Student: The target is a helix-turn-helix transcriptional regulator from Pseudomonadota: MFEQAGTTFTEFVLEQRLLQARKLLGDPRARTRKISDIAHSSGFSDLSYFNRAFRKRFGATPSELREA

The starting binder is an antibody Fv: VH: QVQLVQSGAEVKKTGSSVKVSCKASGYNFNELNIHWVRQAPGQALEWMGHFLLLFNHIKYNDKFKGRVTLTVDRSMSTAYMELSSLRSEDTAMYYCKTGNVDLDYWGQGTMVTVSS VL: DIVMTQSPDSLAVSLGERATINCKSSQSLFSSDEKINILTWYQQKPGQPPKLLIYWASNRVSGVPDRFSGSGSGTDFTLTISSLQAEDVAVYYCQNTLRSPYTFGQGTKVEIK

Computed backbone of the complex, before any changes:
Amino acid sequence: MFEQAGTTFTEFVLEQRLLQARKLLGDPRARTRKISDIAHSSGFSDLSYFNRAFRKRFGATPSELREA
Amino acid sequence: QVQLVQSGAEVKKTGSSVKVSCKASGYNFNELNIHWVRQAPGQALEWMGHFLLLFNHIKYNDKFKGRVTLTVDRSMSTAYMELSSLRSEDTAMYYCKTGNVDLDYWGQGTMVTVSS
Amino acid sequence: DIVMTQSPDSLAVSLGERATINCKSSQSLFSSDEKINILTWYQQKPGQPPKLLIYWASNRVSGVPDRFSGSGSGTDFTLTISSLQAEDVAVYYCQNTLRSPYTFGQGTKVEIK
Repeated sequence: MFEQAGTTFTEFVLEQRLLQARKLLGDPRARTRKISDIAHSSGFSDLSYFNRAFRKRFGATPSELREA
Repeated sequence: QVQLVQSGAEVKKTGSSVKVSCKASGYNFNELNIHWVRQAPGQALEWMGHFLLLFNHIKYNDKFKGRVTLTVDRSMSTAYMELSSLRSEDTAMYYCKTGNVDLDYWGQGTMVTVSS
Repeated sequence: DIVMTQSPDSLAVSLGERATINCKSSQSLFSSDEKINILTWYQQKPGQPPKLLIYWASNRVSGVPDRFSGSGSGTDFTLTISSLQAEDVAVYYCQNTLRSPYTFGQGTKVEIK
């Protein structure tokens, strides 16, 4: 259930966008896609916000995970 | 809420190895970031390495020159830190902790004492 | 490695007065990808693991009293306790959380004067 509906709706959308981005990063067919393209495909317009949100959720930026 | 429970205190001789366990509960283990941090008596904290379980991503502090090995047992929701070729300087409290930016859960610590 | 240097090593502050702890890093902690400073502050009391206070230089964790605040950028950071309470007696650590190895400062012990 959404926590107090109004505030948790934004959190729910963010979670879905982050899960989509993670899915694309793990896809072998998407390995050569630019991080900015993955962010935009997942519904993010601001790349720095995407990188912060991704690190907060998953513990590293998309770029850091690719360099490993 | 997340809980991290570590194995008990260890007394070891120089040249041997120690393996500390860290059992997690209260969260999906496979989505945790587990960091290992130690603190020698009266000294500052020292980061040893991390295991990002979702990505199977492991990173070590090169200071330990390959003496640290981080592993997990996903079926038991347990992370392990093994430190080999023990020296007296490795005497410390060893902690596992969650590594998420604003998620602050620590194990209770495992005291490892190394003597000749 | 990024070296983290705290000052002072210890300070004594009267109850209700301001305590100020400085942390300097040998390299900038500003993340260009994230456009923030990635520095973390902890409180540690004797016999306990550290407790997270501040992340990303200035973001207070939920449940941490408002008297704790973090500020600074680049290589110079400050933790401020605006009105010291008895329960704030502890050792405080800053940590580089920008990139590995995630090094800590040497700690600052805060005592009541």

Where do they meet?

Tutor: Mainly along the target's partly helical stretch from S48 to A68, plus R22. The site mixes basic R52, R55, K56 and R57 with hydrophobic F58 and L65. H: and L: mark the antibody's heavy and light chains, each numbered sequentially, and target residues have no prefix. Every structure and binding verdict here comes from computation, not experiment.

Student: The first trial combines H:N30E, H:H57F and L:I36E. What happens?

Tutor: H:N30 has no stable target contact, H:H57 rests against L65 and A68, and L:I36 against R52. The combination is predicted to impair binding, so the start remains the running best. The replacements keep those contacts and L:D33 gains packing on N51, but H:D102 loses its salt bridge to K56 and L:E34 leaves T61. The lost bridge may matter, though no single substitution can be blamed.

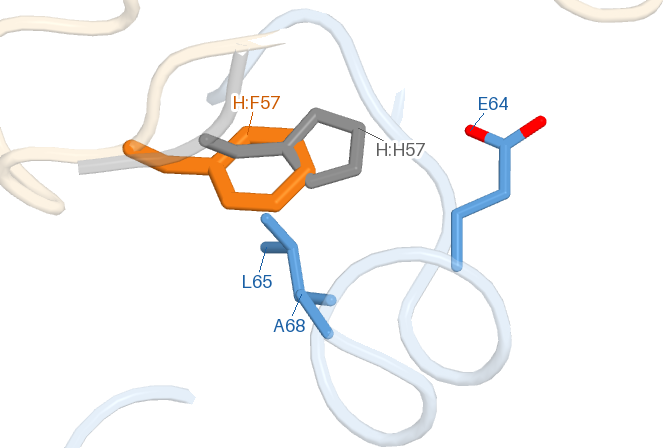
H:H57F beside E64, L65 and A68, with the old side chain gray, the new one orange and target residues blue. Here and below, any dashes link polar atoms that lie close in one sampled model; a bond that most other predictions lack is treated as absent in the text.

Student: What about H:Y105E?

Tutor: This CDR-H3 tyrosine makes no lasting contact with the target. The substitution is predicted to be harmless but no help, and is not kept. The glutamate finds no partner either, which probably explains the indifference.

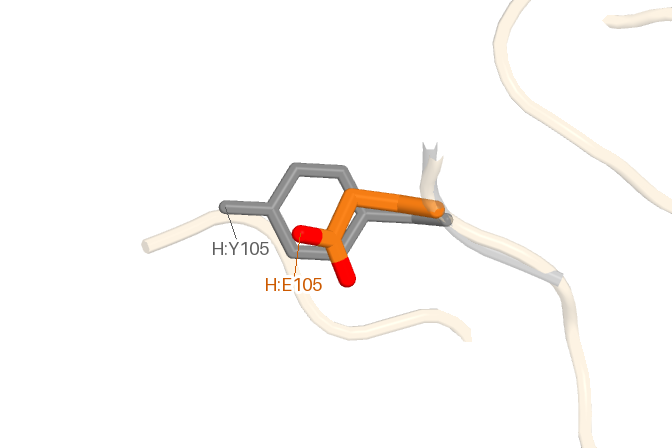
H:Y105E, with no target residue close enough to draw.

Student: And H:L54Q, H:H57F and H:Y105E together?

Tutor: In CDR-H2, H:L54 lies against R22 and F58, and H:H57 against L65 and A68, while H:Y105 is out of contact. This variant is predicted to bind better and becomes the running best.

H:Q54 keeps both neighbors and adds a hydrogen bond to R22, H:F57 covers L65 and A68, and L:E34 slips off T61. Glutamine plausibly suits a spot that is both polar and greasy, and phenylalanine a nonpolar patch. Neither is tested alone, however, and H:H57F also appears in the unfavorable first trial.

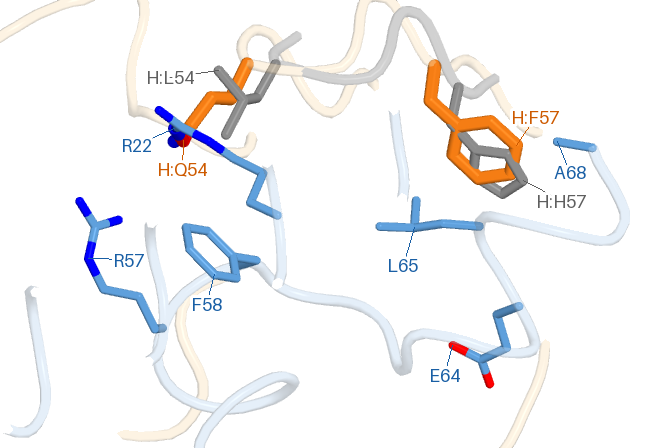
H:L54Q and H:H57F among R22, R57, F58, E64, L65 and A68.

Student: How does L:S100A fare?

Tutor: L:S100, in CDR-L3, doesn't engage the target. The predicted effect is neutral, and serine stays. Alanine makes no contact either, so the hydroxyl seems unimportant here.

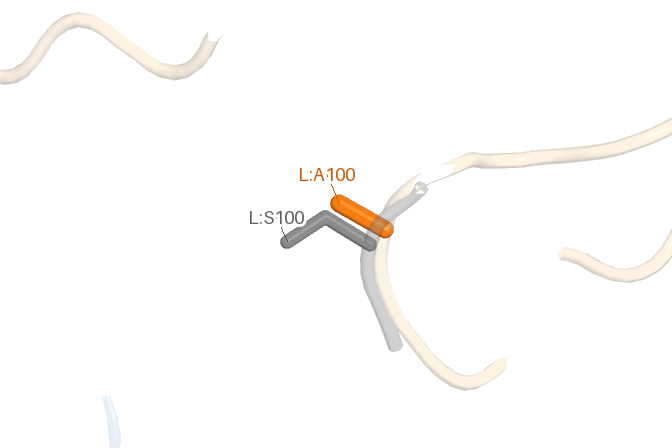
L:S100A, with no target residue within drawing range.

Student: What does H:N33L do?

Tutor: H:N33, in CDR-H1, hydrogen-bonds to the backbone of F58. Replacing it is predicted to be very harmful, and the variant is dropped. No reliable bound arrangement emerges. Leucine's side chain cannot form that bond, and may leave a backbone polar group covered without a partner.

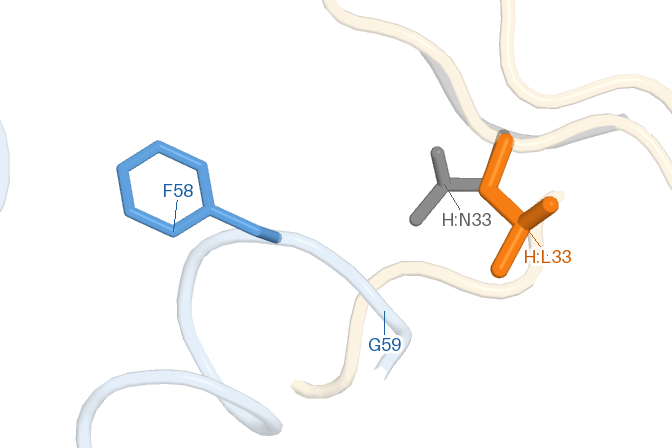
H:N33L near F58 and G59, overlaid on the earlier design's pose.

Student: And L:E34L?

Tutor: L:E34, in CDR-L1, forms a salt bridge with R55, makes a backbone hydrogen bond to R52, and nestles against both arginines and N51. The predicted effect is strongly negative, so glutamate stays. The variant's placement is uncertain. Leucine could in principle keep a backbone bond, so the missing negative charge is the likelier cause.

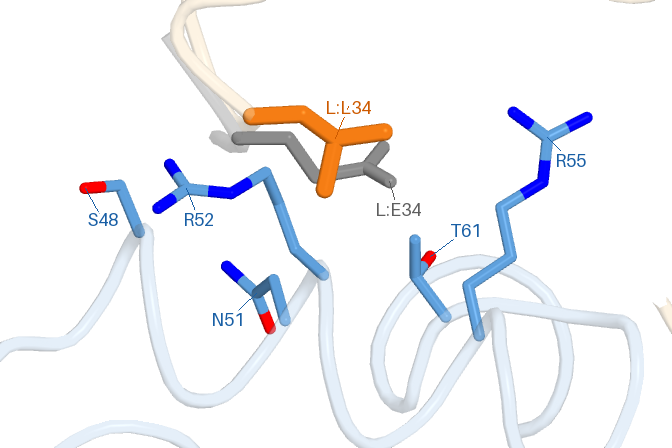
L:E34L with S48, N51, R52, R55 and T61.

Student: Suppose we combine H:E31D, H:Q54D and L:E34Y.

Tutor: H:E31 pairs with R57, H:Q54 bonds to R22 and touches F58, and L:E34 holds R55. This set is predicted to bind much worse and is discarded. Its contacts can't be read with confidence. The shorter aspartates may not reach their arginines, and tyrosine lacks the charge for R55, but these effects can't be separated.

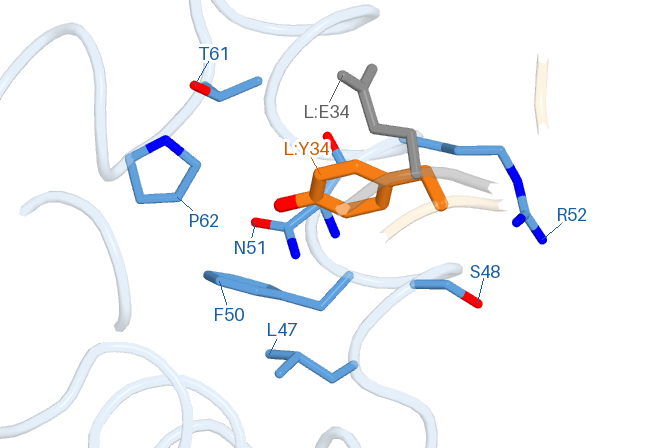
L:E34Y overlaid on the earlier design's pose, near L47, S48, F50, N51, R52, T61 and P62.

Student: What about H:N33Q, H:Q54D and L:E34T?

Tutor: The original residues engage the F58 backbone, R22 and R55, respectively. The trio is predicted to impair binding severely and is set aside. There is no dependable model of the complex. Glutamine may be too long for the backbone bond, and threonine, like leucine and tyrosine, cannot form a salt bridge. Any of the three substitutions could contribute.

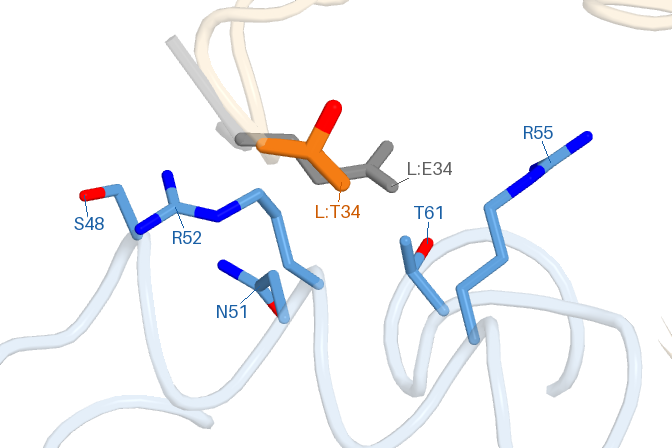
L:E34T alongside S48, N51, R52, R55 and T61.

Student: How do H:F55H, H:D102N and L:L98N turn out?

Tutor: H:F55 sits against R22, F58 and L65. In the running best, H:D102 only grazes K56, and L:L98 brushes R55 and E64. Together they are predicted to be very harmful, so none is kept. The binding geometry is unresolved. Histidine may be too polar for the hydrophobic patch, and asparagine removes a charge near K56, but neither idea is tested separately.

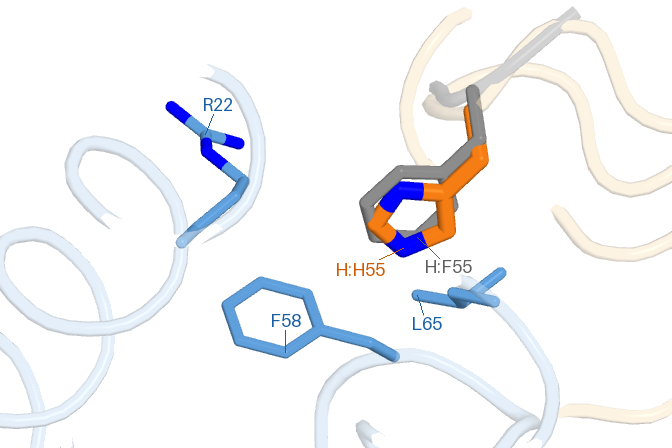
H:F55H near R22, F58 and L65, superposed on the earlier design's pose.

Student: And H:V101T, L:D33N and L:L98P?

Tutor: H:V101 leans on K56, L:D33 makes a backbone hydrogen bond to N51, and L:L98 skims R55 and E64. The predicted effect is sharply negative, and the running best stands. No trustworthy pose is available. Threonine adds polarity at a packing contact, asparagine removes a negative charge, and proline could distort CDR-L3. Their shares are unknown.

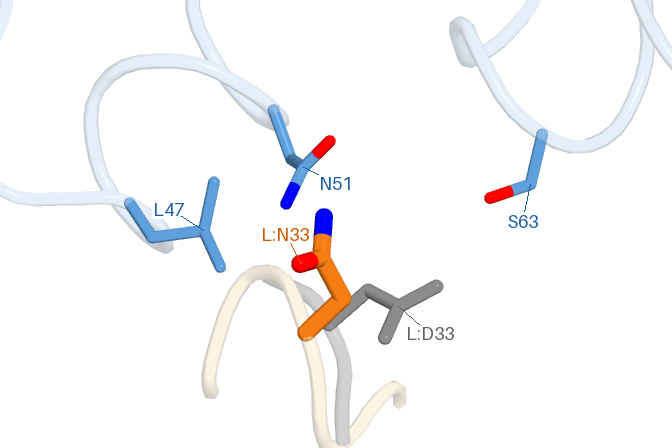
L:D33N near L47, N51 and S63, placed on the earlier design's pose.

Student: What happens with L:Y55I?

Tutor: This framework tyrosine hydrogen-bonds to K56 in the starting design, though it only just reaches it in the running best. The substitution is predicted to impair binding and is rejected. Isoleucine has no stable target contact, while L:L98 gains a backbone hydrogen bond to R55. Tyrosine's reach or its support of nearby loops may matter, but the contacts explain little.

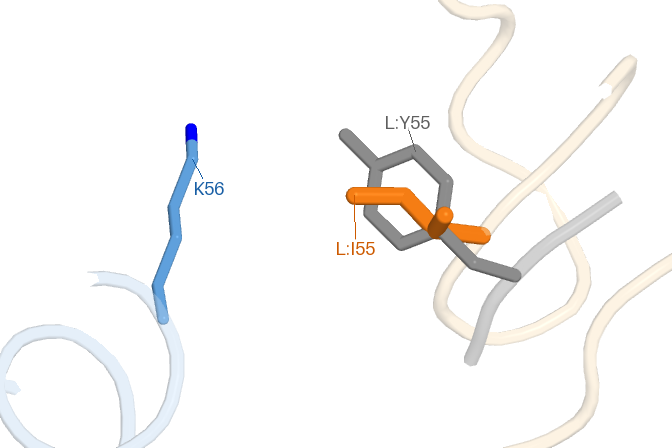
L:Y55I next to K56.

Student: What comes of H:L52M, H:D102E and L:L98Y?

Tutor: All three originals touch lightly: H:L52 at F58, G59, A60 and L65, H:D102 at K56, and L:L98 at R55 and E64. The variant is predicted to bind far worse and isn't adopted. Its position on the target is unclear. Each replacement is longer or bulkier, so crowding is one possibility.

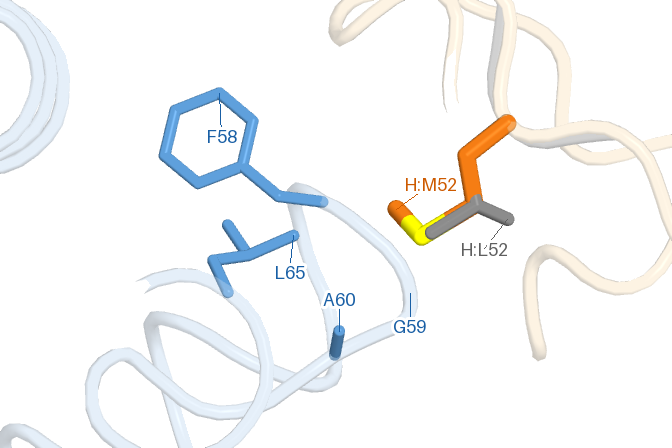
H:L52M by F58, G59, A60 and L65, overlaid on the earlier design's pose.

Student: How about H:L103V?

Tutor: H:L103, in CDR-H3, has no steady hold on the target. The substitution is predicted to be helpful, and it joins the running best.

Valine makes no steady contact either. However, nearby H:N100 now hydrogen-bonds to the backbones of K56 and R57 and packs against G59, while L:W56 loses its packing on K56. The smaller, beta-branched side chain may let the loop settle into a better fit.

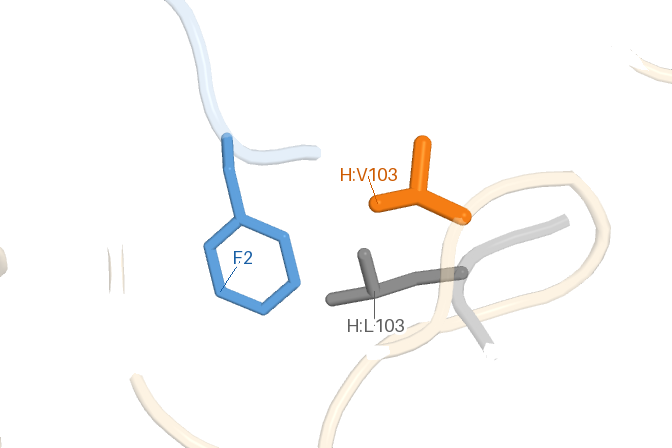
H:L103V with the target's F2.

Student: And H:N28D?

Tutor: H:N28, in CDR-H1, has no regular target partner. Binding is predicted to be essentially unchanged, so asparagine stays. Aspartate finds no partner either, suggesting that extra negative charge does little unless it reaches a basic residue.

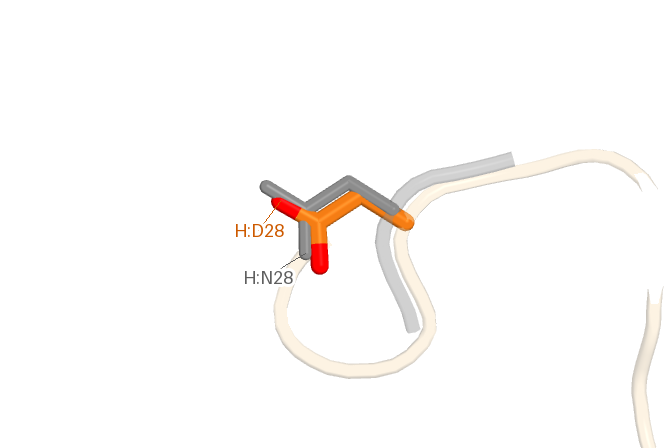
H:N28D, with no target residue near enough to show.

Student: What does L:S32D do?

Tutor: L:S32 adjoins the contacting residues of CDR-L1 without engaging the target itself. The predicted effect is negligible, and it isn't carried forward. The new carboxylate likewise forms no lasting contact, which may be why.

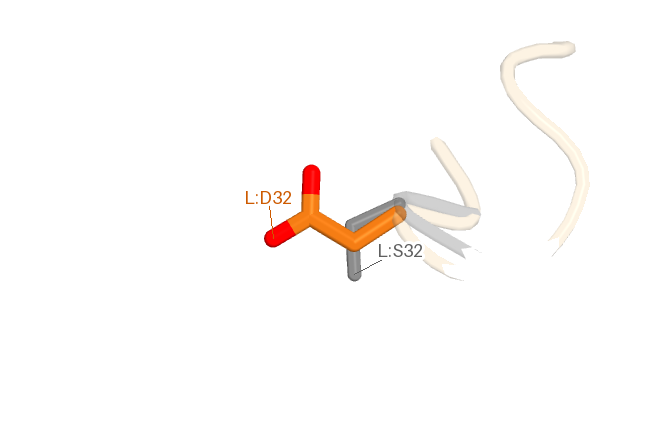
L:S32D, with no target residue in drawing range.

Student: And H:L52G?

Tutor: H:L52 lightly touches F58, G59, A60 and L65. Removing its side chain is predicted to be very harmful, so leucine stays. Glycine makes no stable contact, and H:N100 loses its backbone bonds to K56 and R57 and its packing on G59. Leucine probably fills a space that helps seat the interface.

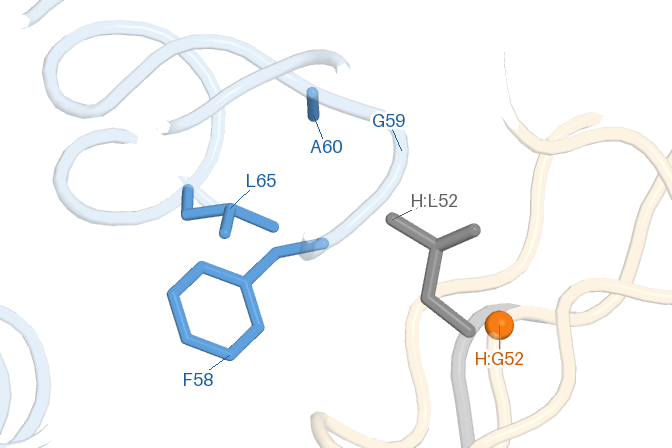
H:L52G facing F58, G59, A60 and L65.

Student: Which design is best overall?

Tutor: The one carrying H:L54Q, H:H57F, H:Y105E and H:L103V. It is predicted to bind far better than the start, with moderate confidence in the modelled interface.

Its sequence is: VH: QVQLVQSGAEVKKTGSSVKVSCKASGYNFNELNIHWVRQAPGQALEWMGHFLLQFNFIKYNDKFKGRVTLTVDRSMSTAYMELSSLRSEDTAMYYCKTGNVDVDEWGQGTMVTVSS VL: DIVMTQSPDSLAVSLGERATINCKSSQSLFSSDEKINILTWYQQKPGQPPKLLIYWASNRVSGVPDRFSGSGSGTDFTLTISSLQAEDVAVYYCQNTLRSPYTFGQGTKVEIK

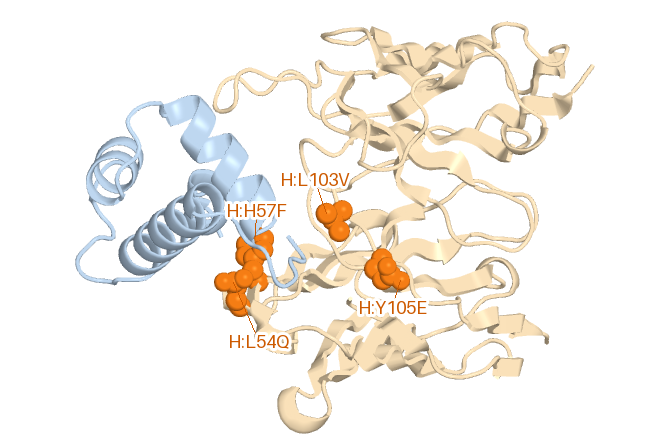
The final complex, with the target pale blue, the binder pale orange and side chains that differ from the start as orange spheres.

Student: So what does this target want from a binder?

Tutor: The predictions favor acidic side chains that reach its basic ones: L:E34 for R55, H:E31 for R57 and H:D102 for K56. They also favor polar groups that meet the backbone from K56 to F58, as H:N33 and H:N100 do, with the smaller H:V103 apparently helping indirectly.

Around F58, L65 and A68, they favor hydrophobic cover from H:L52, H:F55 and H:F57, with H:Q54 bonding to R22 beside it. H:V101, L:I36 and L:W56 add packing along R52, R55 and K56.

Single substitutions give the clearest warnings: avoid leucine at H:N33 or L:E34, glycine at H:L52 and isoleucine at L:Y55. Preferences drawn from combined substitutions are less certain, and adding negative charge where it has no partner brings no predicted gain on its own.